Interviewer: The site has a tyrosine on a strand, with acidic residues all around it. It belongs to a SWIM zinc finger family protein from Megasphaera, possibly a single domain, and the binder is an antibody Fv.

The target sequence is: MDLGNWRDFFSSKIYKRGERYYEEGDVSDLKCTEKQITADVYGSDIYEVTIDLDDGQVEGMDCTCPYAEQGEYCKHMVAVLLAAEDEELDEAADAGQKKASWQDILQRLSGKRKINRWI

The starting design is: VH: QVQLVQSGAEVKKPGASVKVSCKAFGYTFTEYLIHWVRQAPGQGLEWVGWINPENGNTNYAQKFQGRVTMTRDTSISTAYMELSRLRSDDTAVYYCARSPIRVNLLIIWGQGTMVTVSS VL: DIQMTQSPSSVSASVGDRVTIACRASESISSELNWYQQRPGKAPQLLIYAASKLQSGVPSRFSGSGSGTDFTLTINSLQPEDFATYYCQQGYSEPVTFGGGTKLEIK

Here is the predicted structure of the unmutated complex.
């Protein structure tokens, strides 16, 4: 599982439920780093989700909900992954460019410097 | 869009009853508690109680026990709070708010309903 | 019942200042302390939950700390839109109880 294919690891039922949590604004305290994504999801309780990363690979996912404590991929993980993707898209939009990956942007800036000549 | 929309302002005489409604939009009404909180003019926030819309269970602050009744109609996603034997010190803005079931966290608030009790 | 004592009752500060607001519980509430912002004529809005976690959409200049009985809300680099009343609320036990509020006035 990686950040490009994670959707394939969830059933359509679980995915749809997780998408609903995200769309309802139930993901909070989202923190994204190169090594980890963490957030809370408002459900019947406050569930804590942790997604460990290594070079874009998902090394593990945890949630404090009863379903995930049984070793299953839960809807709260879907909600957090969707929120993390939206955070990246908003950062790209705030840079005044059409959607681009952060790697595409960094490659242009660090290696070329022709981008800053004049838009 | 998740929101709670409350009924309009009420003016009542001492000894009367008032029933305030709170209609939920944009989320599954039965998955969360509805709390009621009031605020007298120029004063702080005071918890009245909650209702679980799934089963109709309630918990009331001792101060309101015997005077407050909380109900819901799941077919129209609406919660109600009725306060009887009104007194002048029941004059307040009454808020509904959505909370997870297992934590007391008031995430989304209605706009409030002013209830004025005067002779 | 758990009483929540909030201080100061009001504070006046300038834009760019750092402001701290204290909240004390009469007994331990672990980290089950929430902060709300209420602008004049509006409903309260959730700001911080679980003592230190920011609600979605809340600016990072807001932070919360504490556990047990003593809690603090901090606003770094105060902005004009932060003029409001702030309430702490314990979620540890019922009845749910609120602090008395702190009115923040911007000079």
């Amino acid at each position: 599982m990686d950040l490009g294919n994670w959707r394939d690891f969830f059933s359509s039922k679980i995915y749809k439920r997780g998408e609903r949590y995200y769309e309802e604004g139930d993901v909070s305290d989202l923190k994204c780093t190169e090594k980890q994504i963490t957030a809370d999801v408002y459900g019947s309780d406050i569930y804590e989700v942790t997604i460990d990363l290594d070079d874009g690979q998902v090394e593990g996912m945890d949630c404090t909900c009863p379903y995930a404590e049984q070793g299953e991929y839960c809807k709260h993980m879907v909600a957090v992954l969707l929120a993390a993707e939206d955070e990246e898209l908003d950062e790209a939009a705030d840079a005044g460019q059409k959607k681009a990956s952060w790697q595409d942007i960094l490659q242009r800036l660090s290696g070329k410097r022709k981008i800053n000549r004049w838009i | 869009q998740v929101q709670l929309v409350q009924s309009g302002a009420e003016v009542k005489k001492p000894g009367a009853s008032v029933k305030v409604s709170c209609k939920a939009f944009g989320y599954t009404f039965t998955e969360y508690l509805i709390h009621w909180v009031r605020q007298a003019p120029g004063q702080g926030l005071e918890w009245v109680g909650w209702i679980n819309p799934e089963n109709g269970n309630t918990n009331y602050a001792q101060k309101f026990q015997g005077r407050v009744t909380m109900t819901r109609d799941t077919s129209i996603s609406t919660a109600y709070m009725e306060l009887s034997r009104l007194r002048s010190d029941d004059t307040a803005v009454y808020y509904c708010a959505r909370s997870p079931i297992r934590v007391n966290l008031l995430i989304i608030w209605g706009q409030g309903t002013m209830v004025t009790v005067s002779s | 019942d758990i009483q929540m004592t909030q201080s100061p009752s009001s504070v006046s500060a300038s834009v760019g200042d750092r402001v701290t607001i204290a909240c004390r519980a009469s007994e331990s509430i672990s980290s089950e302390l929430n902060w709300y912002q209420q602008r004049p004529g509006k409903a309260p809005q959730l700001l911080i939950y679980a003592a230190s976690k920011l609600q979605s959409g809340v600016p990072s200049r807001f932070s919360g700390s504490g556990s047990g009985t003593d809690f603090t809300l901090t606003i770094n680099s105060l902005q004009p839109e932060d003029f409001a009343t702030y309430y702490c609320q314990q979620g540890y036990s019922e009845p749910v109880t609120f602090g008395g509020g702190t009115k923040l006035e911007i000079k």

How should I read the results?

Designer: Every structure here, like every gain, loss or tie, is a computational estimate rather than a measurement. Target residues have no prefix, so your tyrosine is Y42. Binder residues take H: or L: for the heavy or light chain, numbered sequentially along each.

Interviewer: What does H:R102→N do in CDR-H3?

Designer: It is predicted to bind about as well, so the starting design remains the incumbent. Asparagine keeps arginine's main-chain hydrogen bond with S44 and its contact with D45, and adds packing and hydrogen bonding to S44. Meanwhile H:P100 loses touch with D45, and H:I101 stops packing against S44, which may cancel the gain.

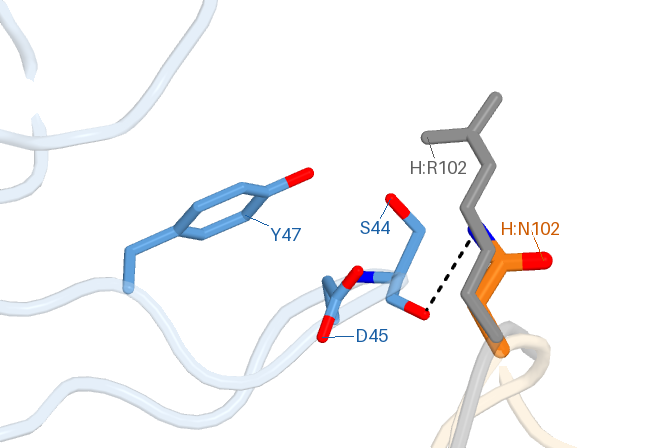
H:R102→N beside S44, D45 and Y47, with the old side chain gray, the new one orange and target residues blue. The close-ups each come from a single predicted structure, whose polar contacts are dashed; only those that persist from model to model count as bonds in the text.

Interviewer: And H:L105→V, in the same loop?

Designer: The calculation sees little difference, and the incumbent stays. Leucine rests against Y42 and I46, whereas the shorter valine only grazes I46. That packing seems dispensable.

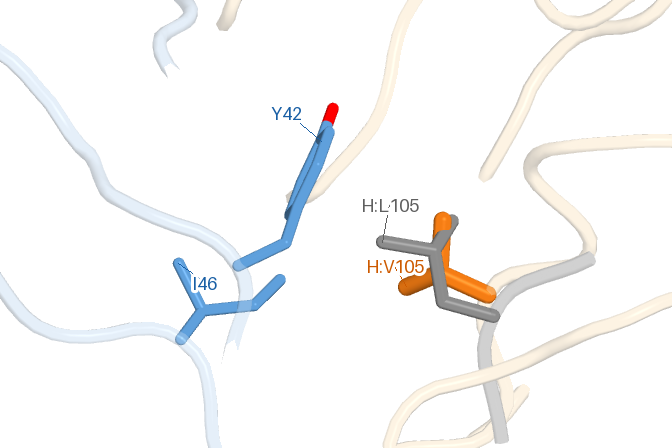
H:L105→V with target residues Y42 and I46.

Interviewer: What about H:L105→Y?

Designer: That mutant is predicted to bind far worse, so leucine stays. No reliable bound structure emerges to compare with leucine's packing on Y42 and I46. Since valine is tolerated, I infer that tyrosine is too bulky.

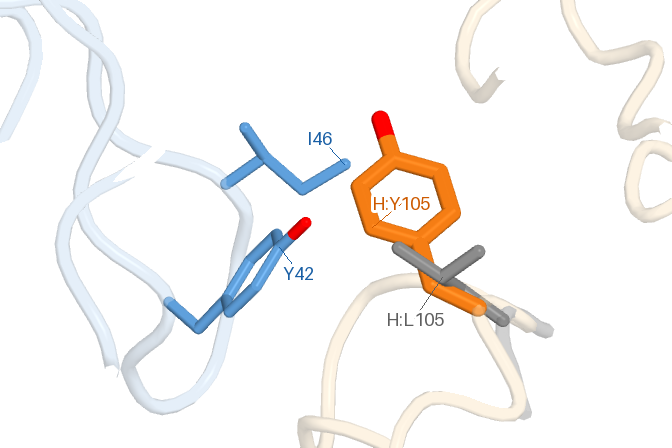
H:L105→Y laid onto the earlier design's pose, beside Y42 and I46.

Interviewer: In CDR-H1, how does H:Y32→F fare?

Designer: It is favored by the calculation and becomes the incumbent. Tyrosine hydrogen-bonds to D26 and the backbone of Y42. Phenylalanine gives those bonds up, keeps the contact with G43 and packs against Y42, while H:L105 loses contact with I46. Perhaps the hydroxyl's bonds do not repay the cost of taking it out of water.

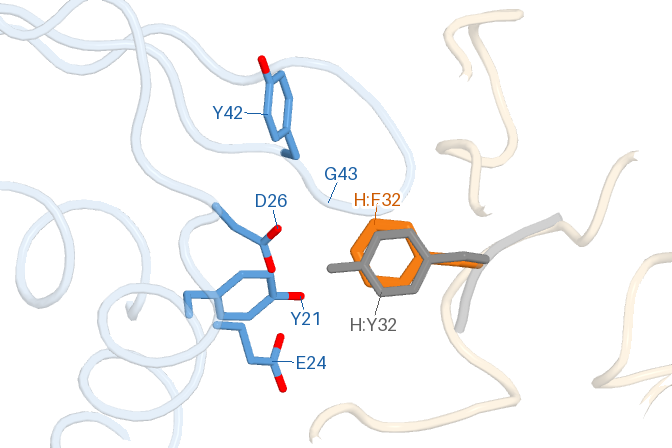
H:Y32→F among Y21, E24, D26, Y42 and G43.

Interviewer: Back in CDR-H3, what happens with H:P100→Q?

Designer: It is expected to be a much weaker binder and is dropped. Proline sits against D45, but the glutamine mutant cannot be placed on the target with confidence. Proline restricts the backbone, so it may hold the loop in shape.

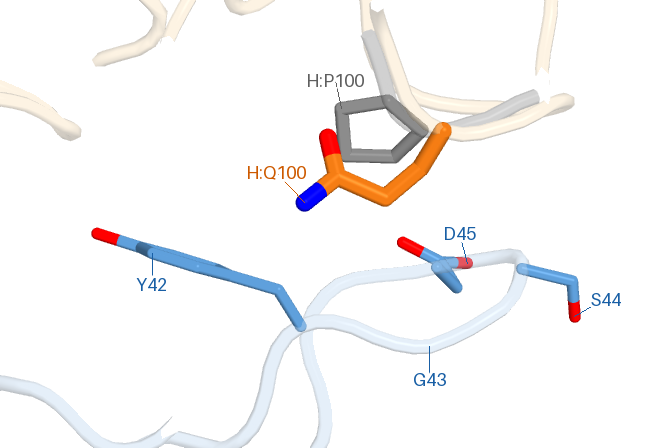
H:P100→Q near Y42, G43, S44 and D45.

Interviewer: And H:P100→R?

Designer: The calculation strongly disfavors it too, and proline remains. A positive charge might seem a good partner for D45, yet the bound arrangement is again uncertain. Both results suggest that proline's compact, rigid ring is what matters.

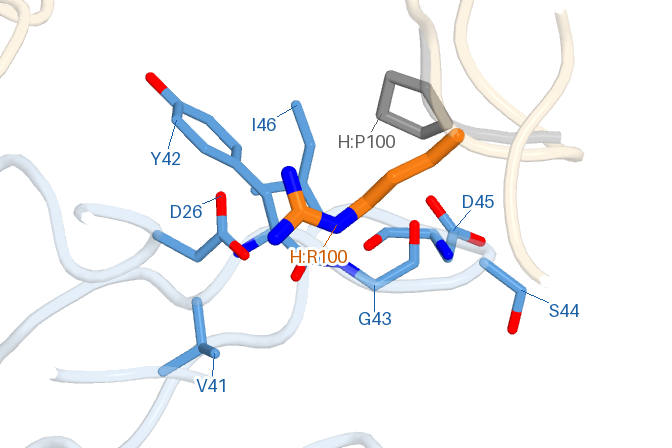
H:P100→R laid onto the earlier design's pose, with D26 and the stretch from V41 to I46.

Interviewer: What about H:I101→Q together with L:K53→H in CDR-L2?

Designer: The pair is predicted to bind better, and both mutations carry forward. Glutamine keeps isoleucine's main-chain bond and packing with S44. Histidine trades lysine's salt bridges to D40 and E48 for hydrogen bonds to D29 and D40, still leaning on D29. Nearby, L:Y49 gains a hydrogen bond to S28, and the backbone of L:L54 gains bonding to D29. This mutant cannot tell us which mutation deserves the credit.

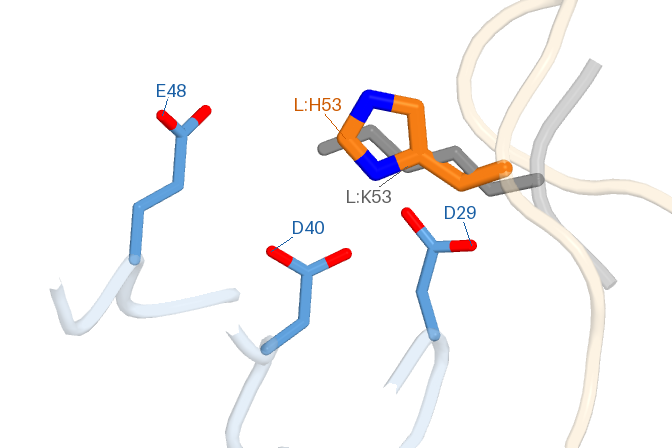
L:K53→H with D29, D40 and E48.

Interviewer: How does H:L105→Y behave on this background?

Designer: Again it is expected to be a far weaker binder, and the incumbent holds. Leucine now packs against Y42 alone, and tyrosine gives no trustworthy complex. The repeat supports the idea of a size limit.

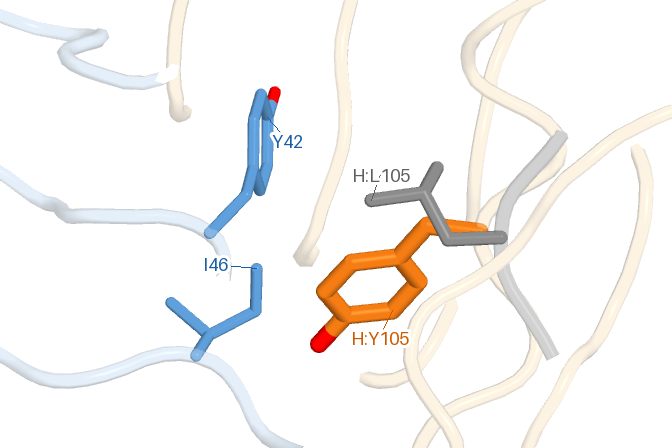
H:L105→Y next to Y42 and I46.

Interviewer: What comes of H:Y27→Q in CDR-H1 with L:L54→Y in CDR-L2?

Designer: The calculation favors this mutant, making it the incumbent. Where H:Y27 lies against E24, glutamine packs against R20 and bonds to E24 through its backbone. H:V2 and H:T28 also gain hydrogen bonds with E24, and H:T28 packs against it. L:Y54 keeps the backbone bonding to D29, but that position, L:Q55 and L:S56 all lose hydrogen bonds to S28. Closer engagement of the target helix may outweigh those losses, though neither mutation is tested alone.

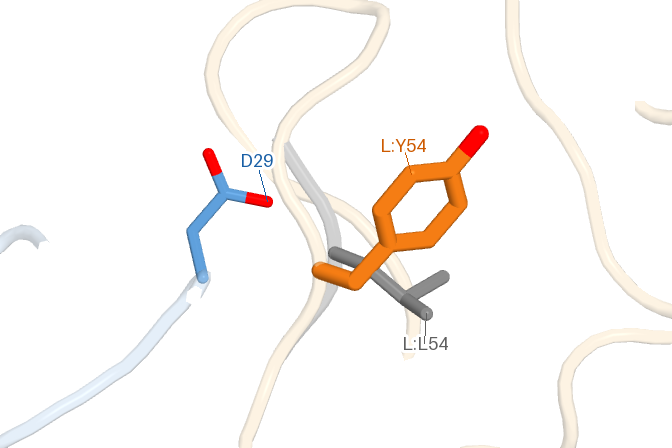
L:L54→Y beside D29.

Interviewer: In the light-chain framework, what does L:Y49→L do?

Designer: It is predicted to bind worse, so tyrosine stays. Tyrosine hydrogen-bonds to S28 and D40 and packs against them, Y42 and I46. Leucine reaches only Y42. H:L105 regains I46, but H:V2 loses its main-chain bond with E24. A smaller side chain without a hydroxyl probably cannot span this patch.

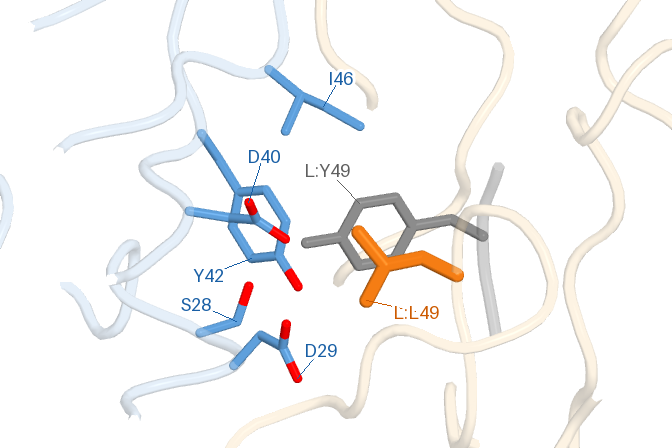
L:Y49→L among S28, D29, D40, Y42 and I46.

Interviewer: And L:Y49→E?

Designer: This is also disfavored by the calculation and set aside. Glutamate touches and hydrogen-bonds to Y42, but loses tyrosine's other contacts and puts negative charge near D40. L:Q55 also stops packing against Y42. Repulsion may contribute, although the leucine result suggests that losing tyrosine is costly in itself.

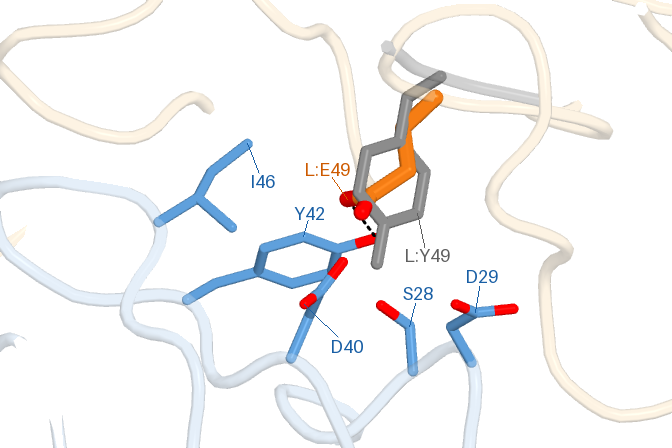
L:Y49→E among S28, D29, D40, Y42 and I46.

Interviewer: What about H:Q101→Y in CDR-H3?

Designer: A weaker binder is expected, and glutamine is retained. Both residues pack against S44 and share the same main-chain bond with it, so the contacts do not explain the difference.

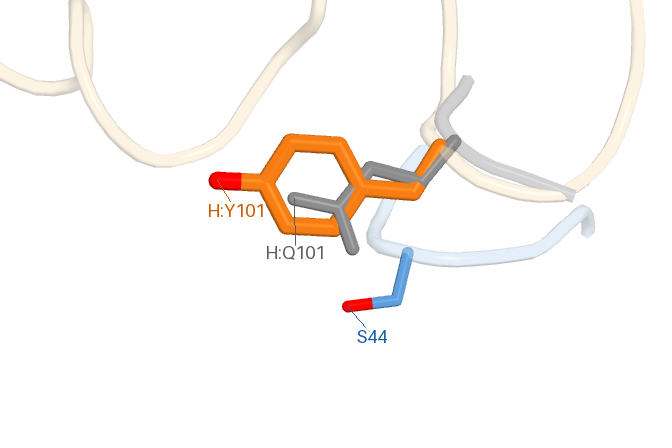
H:Q101→Y beside S44.

Interviewer: What happens on restoring lysine with L:H53→K?

Designer: Predicted binding is essentially unchanged, so histidine stays. Salt bridges to D40 and E48 replace the hydrogen bonds to D29 and D40, and packing on D29 persists. Either arrangement seems to suit this acidic patch. That hints that H:I101→Q drives the earlier paired gain, but the background now differs.

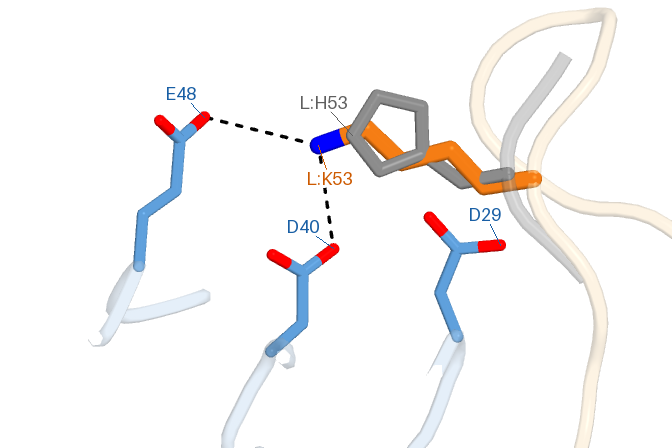
L:H53→K with D29, D40 and E48.

Interviewer: And H:G26→Y in CDR-H1 with H:R102→K in CDR-H3?

Designer: This mutant is expected to be a stronger binder and replaces the incumbent. Glycine hardly reaches E24, whereas tyrosine packs against it. Lysine keeps arginine's main-chain bond and packing with S44 and adds contact with D45. H:V2 loses its main-chain bond with E24, and H:T28 its packing there. The new packing may be worth more, but the contributions of the mutations cannot be separated.

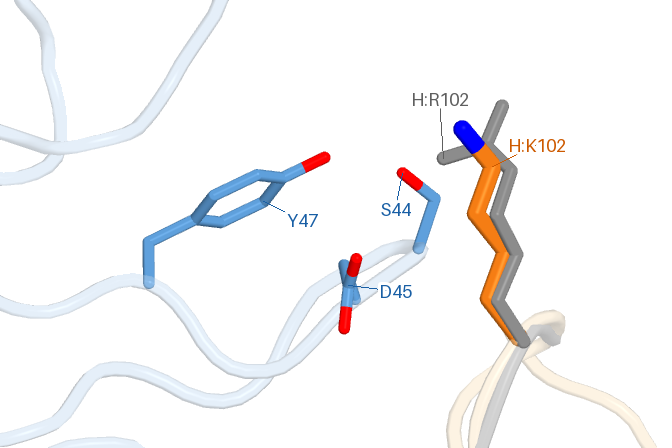
H:R102→K beside S44, D45 and Y47.

Interviewer: Which design comes out best overall?

Designer: That one, which is predicted to bind far better than the start and has a confidently modelled interface. It carries H:G26→Y, H:Y27→Q, H:Y32→F, H:I101→Q, H:R102→K, L:K53→H and L:L54→Y.

Its sequence is: VH: QVQLVQSGAEVKKPGASVKVSCKAFYQTFTEFLIHWVRQAPGQGLEWVGWINPENGNTNYAQKFQGRVTMTRDTSISTAYMELSRLRSDDTAVYYCARSPQKVNLLIIWGQGTMVTVSS VL: DIQMTQSPSSVSASVGDRVTIACRASESISSELNWYQQRPGKAPQLLIYAASHYQSGVPSRFSGSGSGTDFTLTINSLQPEDFATYYCQQGYSEPVTFGGGTKLEIK

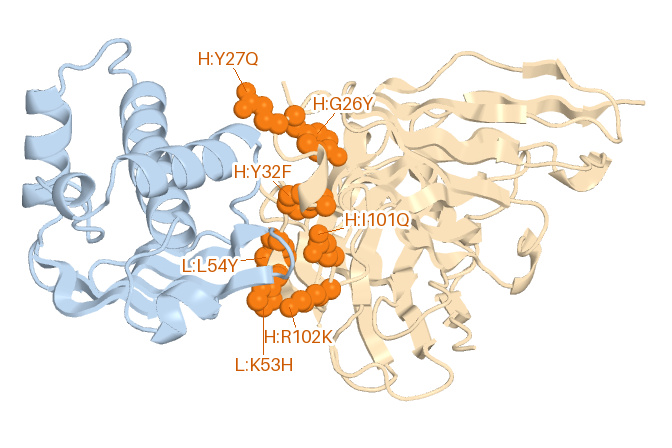
The whole final complex, with the target pale blue, the binder pale orange and side chains that differ from the start as orange spheres.

Interviewer: So what does this target want from a binder?

Designer: The predictions favor surrounding Y42 with aromatic and aliphatic side chains: H:F32, H:L105, H:I107 and L:Y49, whose tyrosine also bonds to S28 and D40. At H:105, leucine or valine will do.

Along S44 and D45, they favor proline at H:100, followed by main-chain bonding from H:101 and H:102. Glutamine is the best-supported choice at H:101, while H:102 accommodates arginine, asparagine or lysine.

The acidic residues are met by polar or positive partners: histidine or lysine at L:53, and the unvaried H:R98, which forms salt bridges with E24 and D26. In the best model, H:Y26, H:Q27 and H:T28 cover the helix at R20 and E24, though the mutations there are favored only in combination with others.

The predictions argue against tyrosine at H:105 or H:101, glutamine or arginine at H:100, and leucine or glutamate at L:49.